Substitutions in a minibinder against ribonuclease VapC

The binder covers a patch of the bacterial ribonuclease VapC formed by helices and their adjoining loops, where nonpolar side chains lie among acidic and basic ones. The binder itself is a 66-residue minibinder with three helices. All structures and binding effects described here are computed, and none has been measured.

Target sequence: MIVLDTNVVSEFMQPDPDGRVHAWLDELRTQEVWTAAPVVAELSLGIALLPVGAKRRLLTENFARVLDGFRERILPFATPDAIEYGRIVAGRRAAGRPISIGDAQIAAIAVRADAVIATRNVRDFEGTGARVVNPWLPEEER

Starting binder sequence: MSDEERRRLREKMFEELRKIMELAKDLPPEEQERILEEAQEVFERVMGEDEILHFQLYVARNFRIR

Computed backbone of the complex, before any changes:
């Protein structure tokens, strides 16, 4: 099970996505490819904050297509994840490396699901207990 | 079907979709959307429901319908 972070999902919503991320995803079985409710929330917010115009309309349409492609493969943020979230945030604060609310929620979900997080920013998830891969890197470095 | 055979069939189906949408490019946006909906149904039947993510990501990447 692989959980796509916001920056990976957003690549498929852009008019000119990075071919490395596309090629990486194309090698995966769809059943292994998930996202999470905090990712959906962040994308929804990012689109809602855009000025009215062609870019906002395009991203709104592509967001709907991407969500439809995931079907049931969107993990919720439920009570057990909220408990794990607390441990992750406390651990990062104790290390002097605070983590964003969104990233901590994604990490909690992924740890509990025994999933790998696909992200451009692997350092954002350091010390959370989550396994991470970077689809922008060559296969040998992921 | 092997993962490589699945990828090759998917690529072939997307190649045909590109040809269809090029022929349809001057149709009203509503008609182009209808064609994509029908193509999705065919794609799902041929490739299985599991491949719908790849279809939706391909459409988002490759087609701009006003």
């Amino acid at each position: 099970m692989i959980v796509l972070d916001t920056n990976v999902v957003s690549e498929f919503m852009q008019p000119d996505p990075d071919g490395r991320v596309h090629a990486w995803l194309d090698e995966l079985r769809t059943q292994e490819v998930w996202t999470a409710a905090p990712v959906v929330a962040e994308l929804s917010l990012g689109i809602a904050l855009l000025p009215v115009g062609a870019k906002r309309r395009l991203l709104t349409e592509n967001f709907a297509r991407v969500l439809d492609g995931f079907r049931e493969r969107i993990l919720p943020f439920a009570t057990p994840d909220a408990i794990e979230y607390g441990r992750i945030v406390a651990g990062r604060r104790a290390a002097g490396r605070p983590i964003s609310i969104g990233d901590a929620q994604i990490a909690a979900i992924a740890v509990r699901a025994d999933a790998v997080i696909a992200t451009r920013n692997v350092r954002d998830f350091e010390g959370t207990g989550a396994r991470v891969v970077n689809p922008w890197l060559p296969e040998e470095e992921r | 079907m092997s993962d490589e055979e699945r990828r090759r069939l998917r690529e072939k189906m997307f190649e045909e979709l590109r040809k269809i949408m090029e022929l349809a490019k001057d149709l009203p946006p509503e008609e182009q959307e209808r064609i994509l909906e029908e193509a999705q149904e065919v794609f799902e039947r041929v490739m299985g429901e599991d491949e719908i993510l790849h279809f939706q990501l391909y459409v988002a990447r490759n087609f701009r319908i006003r």

Each variant is built on the current lead, the best design so far, and is compared with it. The starting design is the first lead. Substitutions are always in the binder.

Variant 1. H54F replaces a histidine in the third helix that hydrogen-bonds to target T30. Predicted binding is about the same, and the substitution is not kept. Phenylalanine cannot make that bond, which suggests the bond is dispensable, but the variant's placement is too uncertain to show what the new ring touches.

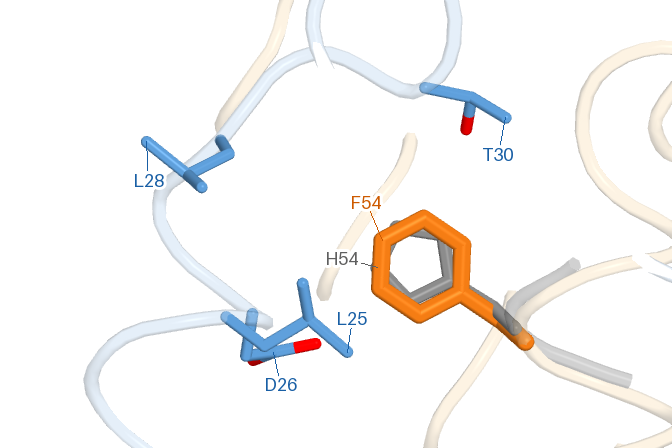
H54F beside target L25, D26, L28 and T30, with the old side chain gray, the new one orange and target residues blue, as in all close-ups. Here and below, any dashes link polar atoms that lie close in one sampled model; the text counts only contacts that most of the models share.

Variant 2. R7K changes a first-helix arginine that rests against target D26. There is no appreciable predicted gain or loss, so the lead stands. The model does not settle on a binding arrangement. Lysine is also long and positive, and may serve equally well beside an acidic residue.

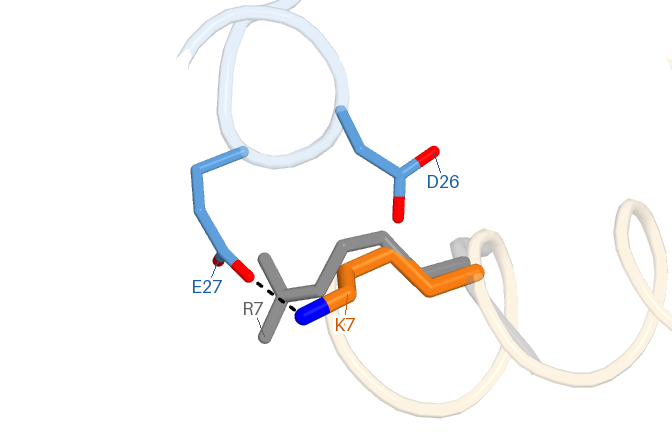
R7K with target D26 and E27.

Variant 3. R10I alters another first-helix arginine, which forms a salt bridge with target D26 and hydrogen-bonds to its backbone. The variant is predicted to bind worse and is dropped. Its contacts cannot be read reliably, but an isoleucine side chain offers neither charge nor a hydrogen-bond donor, a plausible cause of the loss.

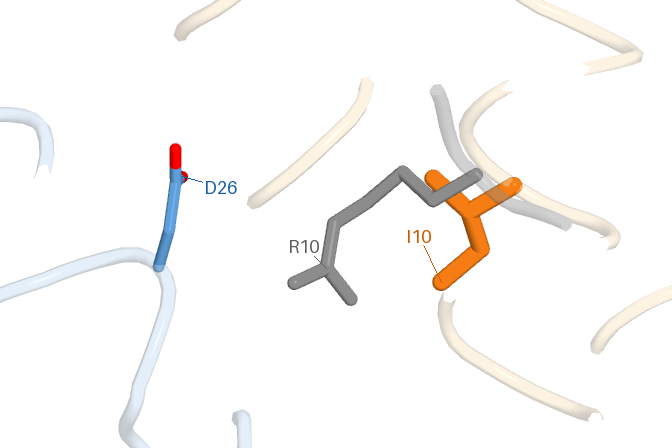
R10I with target D26.

Variant 4. R7E+Q56M+R66Q changes three regions. Binder R7 lies against target D26. Binder Q56, in the third helix, contacts target R65, D68 and G69 and hydrogen-bonds to D68, while the binder's terminal R66 only grazes target E61. The combination is predicted to diminish binding and is discarded. No dependable complex emerges. Glutamate could be repelled by target D26, and methionine gives up the bond to target D68, but the effects cannot be separated.

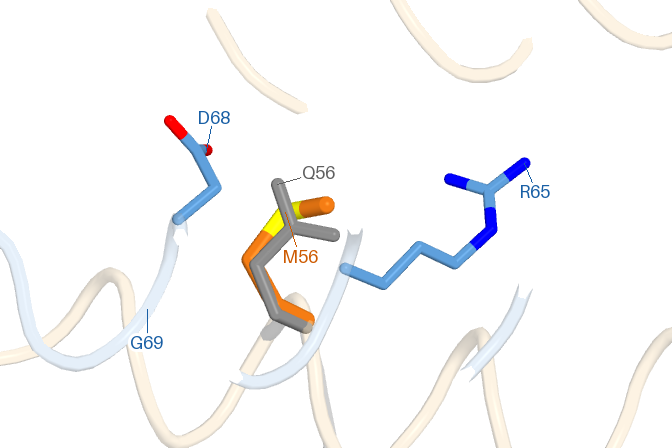
Q56M, overlaid on the earlier design's pose, with target R65, D68 and G69.

Variant 5. V59W enlarges a third-helix valine that sits against target R65. The result is a predicted loss, and valine stays. Tryptophan can stack on arginine, but here it may be too bulky for the space. Without a trustworthy placement, that remains a guess.

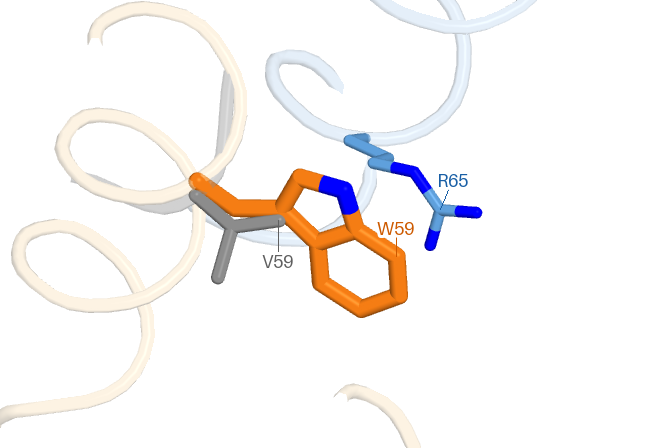
V59W with target R65.

Variant 6. E11K reverses the charge of a first-helix glutamate that lies near the likewise negative target D26. The variant is expected to bind about as well as the lead and is not adopted. Its position on the target is unresolved. Relieving a repulsion might seem helpful, but this pair appears to matter little.

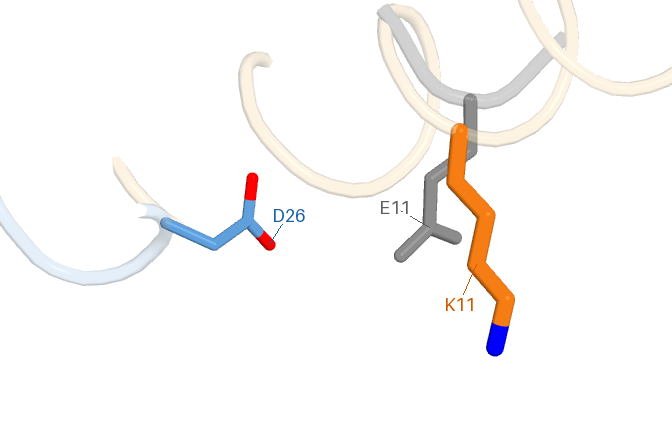
Binder E11K with target D26.

Variant 7. R7S puts a small polar residue in place of the first-helix arginine that leans on target D26. This design is expected to be a weaker binder and is set aside. The new contacts are uncertain. Since lysine is tolerated here and the glutamate-containing variant also loses, length or positive charge seems useful near target D26 and E27.

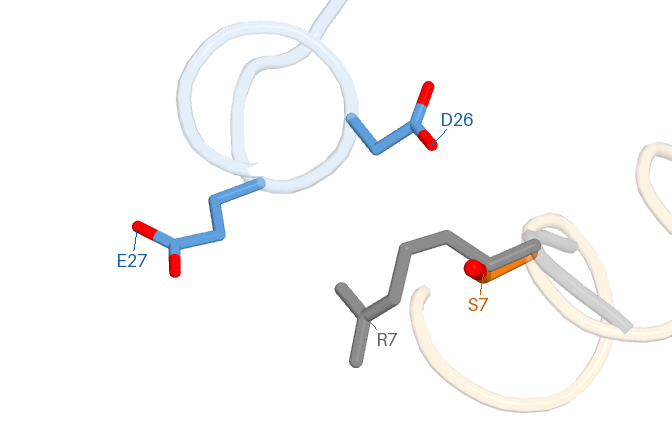
R7S with target D26 and E27.

Variant 8. Q40K adds a positive charge in the second helix, where the glutamine has only marginal contact with target D68 and R71. It is predicted to boost binding and becomes the current lead. Binder K40 forms a salt bridge with target D68, which probably outweighs its closeness to the positive target R71. Elsewhere, binder D3 and R6 lose their attractive and repulsive pairings, respectively, with target R29, and binder L57 loses contact with target V66.

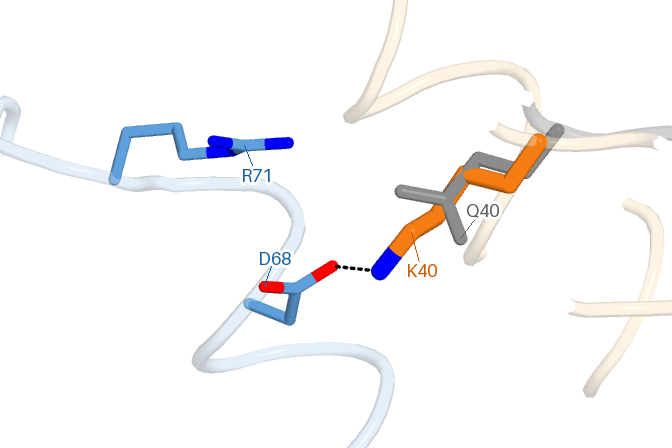
Q40K with target D68 and R71.

Variant 9. I52V shortens a third-helix isoleucine that lies against target R71. The variant is predicted to bind better and takes over as the current lead, carrying Q40K+I52V. Valine touches the same arginine, so the contacts do not explain the gain. The smaller side chain may simply fit more easily.

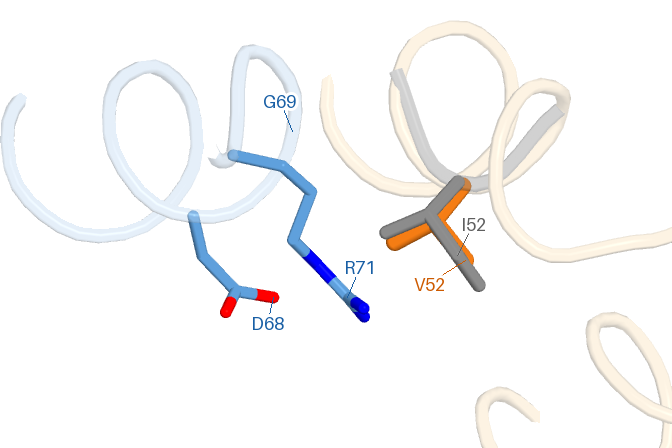
I52V with target D68, G69 and R71.

Variant 10. L53Q makes a third-helix position polar, where the leucine nestles among target T30, V33, G69 and F70. A large predicted loss follows, and leucine is retained. The model can no longer place the binder with any certainty. The pocket is mostly nonpolar, so an amide would probably shed water there without finding good hydrogen-bond partners.

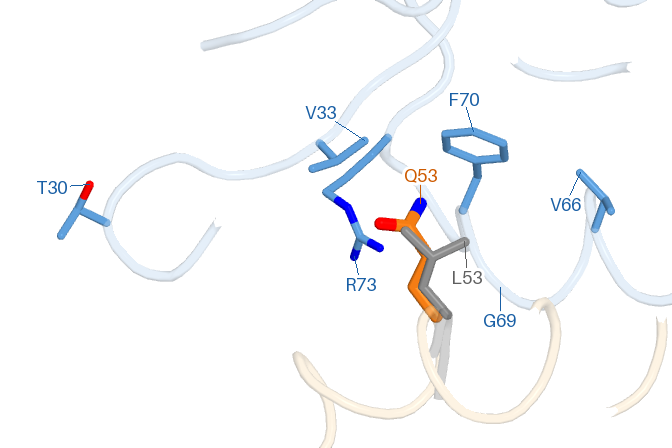
L53Q with target T30, V33, V66, G69, F70 and R73.

Variant 11. A24I+E51D+H54R combines a first-helix site that has no consistent target contact with two in the third helix. Binder E51 and H54 both hydrogen-bond to target T30, and H54 also rests against target L25 and T30. Predicted binding is essentially unchanged, and the lead stays. Binder I24 still has no regular partner, and D51 keeps the bond to target T30. Binder R54 retains the histidine's contacts, adding a salt bridge with target D26 and hydrogen bonds to the backbone of target L25 and L28. However, binder R10 loses its own bridge to target D26, and binder D50 stops resting on target T30. The new interactions may largely replace old ones.

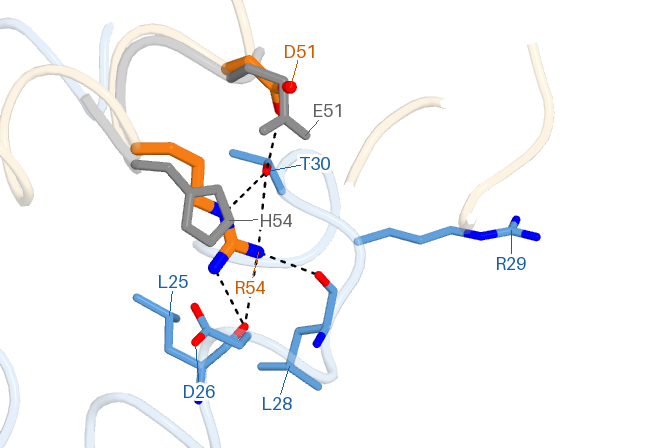
H54R+E51D with target L25, D26, L28, R29 and T30.

Variant 12. L36V+L53F+A60L resizes three nonpolar residues. Binder L36, in the second helix, brushes target R65, binder L53 fills the pocket of target T30, V33, G69 and F70, and binder A60, in the third helix, touches target N62. The variant is predicted to bind far worse and is rejected. Yet binder F53 additionally reaches target L25, binder L60 reaches target F12 and R65, and binder Q56 gains a hydrogen bond to target R65. Binder V36 stays peripheral. Meanwhile, binder R10, D50 and H54 lose interactions with target D26, Q31 and L25, respectively. The larger side chains may shift the helix out of its best fit, although no single substitution can be blamed.

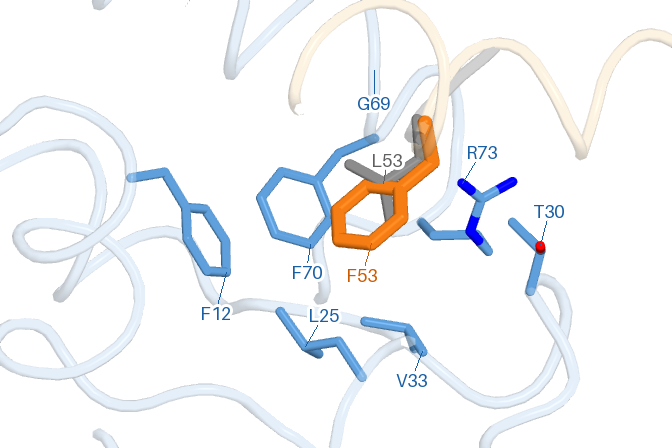
L53F with target F12, L25, T30, V33, G69, F70 and R73.

Variant 13. E44Q neutralizes a second-helix glutamate that forms a salt bridge with target R71. The predicted effect is negligible, so the lead is unchanged. Glutamine hydrogen-bonds to the same arginine, while binder R66 loses a salt bridge with target E61. A neutral polar partner apparently suffices here.

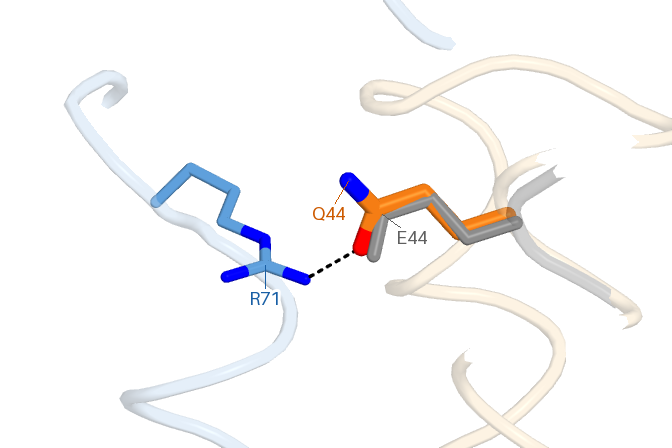
E44Q with target R71.

Variant 14. R7K+L53T+R64E alters binder R7 beside target D26, binder L53 in its pocket, and binder R64, a loop residue lying against target P15. The combination is expected to be a much weaker binder and is not kept. No reliable arrangement is found. R7K alone is neutral in the starting design, so suspicion falls on the other two. Threonine would likely underfill the pocket, but the charge reversal at binder position 64 may also contribute.

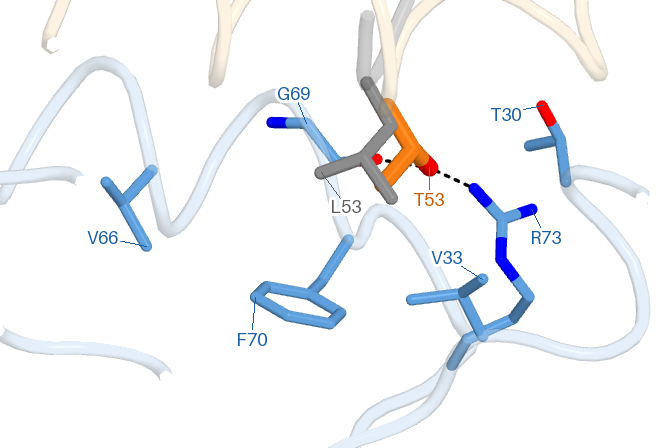
L53T with target T30, V33, V66, G69, F70 and R73.

Variant 15. R10K+E51R+R61L changes binder R10, which bridges to target D26, binder E51, which hydrogen-bonds to target T30, and binder R61, which lies along target P17 and H22 from the third helix. Together they are predicted to diminish binding sharply, and all are discarded. Where the variant sits is unclear. Leucine lacks arginine's reach, and binder R51 brings positive charge toward an arginine-rich surface, but neither explanation is tested alone.

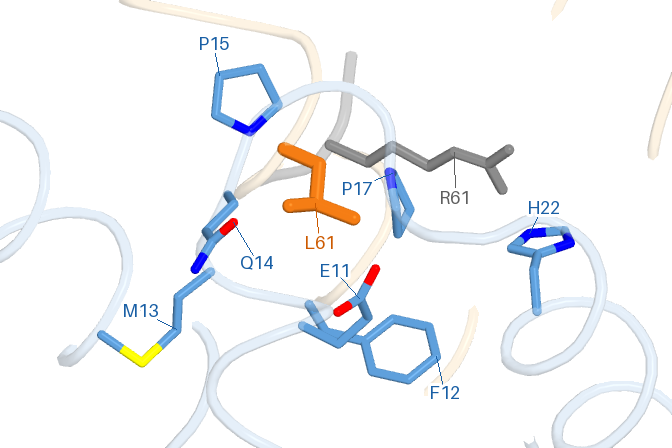
R61L with target E11, F12, M13, Q14, P15, P17 and H22.

Variant 16. E44Q+H54L+A60I replaces the glutamate paired with target R71, the histidine that contacts target L25 and hydrogen-bonds to T30, and the alanine touching target N62. The outcome is a predicted gain, and all three substitutions enter the current lead. Binder Q44 hydrogen-bonds to target R71, binder L54 sits against target L25, and binder I60 spans target N62 and R65. Binder positions 50, 51 and 54 give up interactions with target T30, and binder R10 loses its bridge to target D26. As E44Q alone is neutral, better nonpolar fit at binder position 54, 60 or both is a likely source of the gain, though neither substitution is isolated.

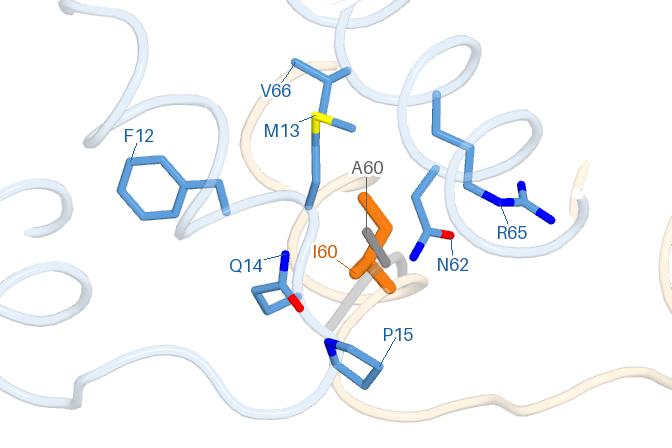
A60I with target F12, M13, Q14, P15, N62, R65 and V66.

Variant 17. E51Q removes the charge from a third-helix glutamate that now only skims target T30. The variant is predicted to bind much like the lead and is not carried forward. Binder Q51 hydrogen-bonds to target T30, as does binder D50, which also settles against it but loses a salt bridge with target R73. These changes plausibly cancel.

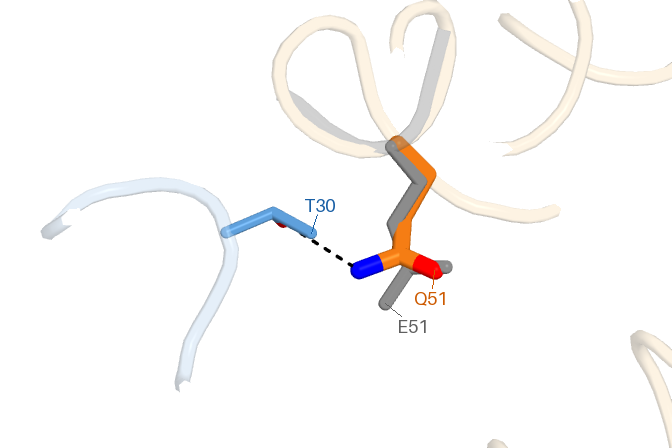
E51Q with target T30.

Variant 18. Q56V replaces the third-helix glutamine that lies against target R65 and hydrogen-bonds to target D68. It brings a large predicted loss, and glutamine stays. Valine still touches target R65 but cannot bond to D68. That missing bond is a likely cause, consistent with the loss for the variant containing Q56M. Valine's lower helix propensity may add to the cost.

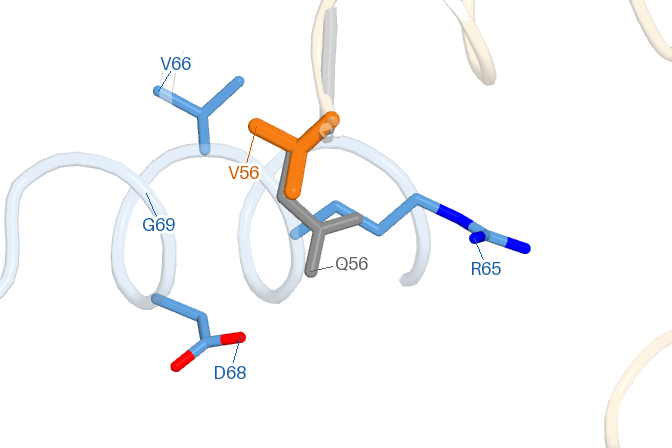
Q56V with target R65, V66, D68 and G69.

The best design overall is variant 16, which carries Q40K+E44Q+I52V+H54L+A60I relative to the start. It is predicted to bind far better than the starting design, and its interface is modelled with confidence.

Final binder sequence: MSDEERRRLREKMFEELRKIMELAKDLPPEEQERILEEAKEVFQRVMGEDEVLLFQLYVIRNFRIR

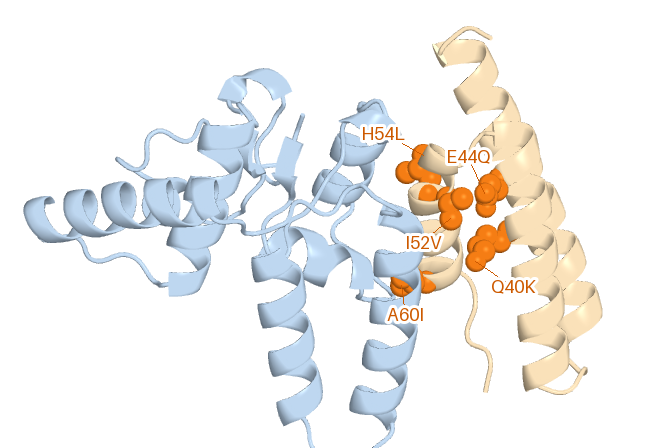
The whole final complex, with the target pale blue, the binder pale orange and side chains that differ from the start as orange spheres.

Against this VapC surface, the predictions favor an interface carried by the binder's third helix. Its clearest needs are leucine at position 53, in the pocket of target T30, V33, G69 and F70, and a hydrogen-bond donor such as glutamine at 56, facing target D68. Compact valines suit binder positions 52 and 59, against target R71 and R65. Binder L54 and I60, favored as part of a combination, cover target L25 and target N62 and R65. Binder L57 meets target F12, while binder R61 and R64 extend the contact to target P15, P17 and H22.

Around this core, the predictions favor lysine at binder position 40 as another partner for target D68. Binder E33, E49 and D50 pair with target R65, R71 and R73, respectively, and either glutamate or glutamine serves at binder positions 44 and 51. Long basic residues at binder positions 7 and 10 help in the starting design, though neither is a notable contact in the final one.

The predictions argue against a polar residue at binder position 53, valine at 56 and tryptophan at 59. With less certainty, because they appear only in combinations, they also disfavor phenylalanine at 53 and replacing binder R61 or R64. Added contacts alone do not ensure a predicted gain, particularly when they displace existing ones.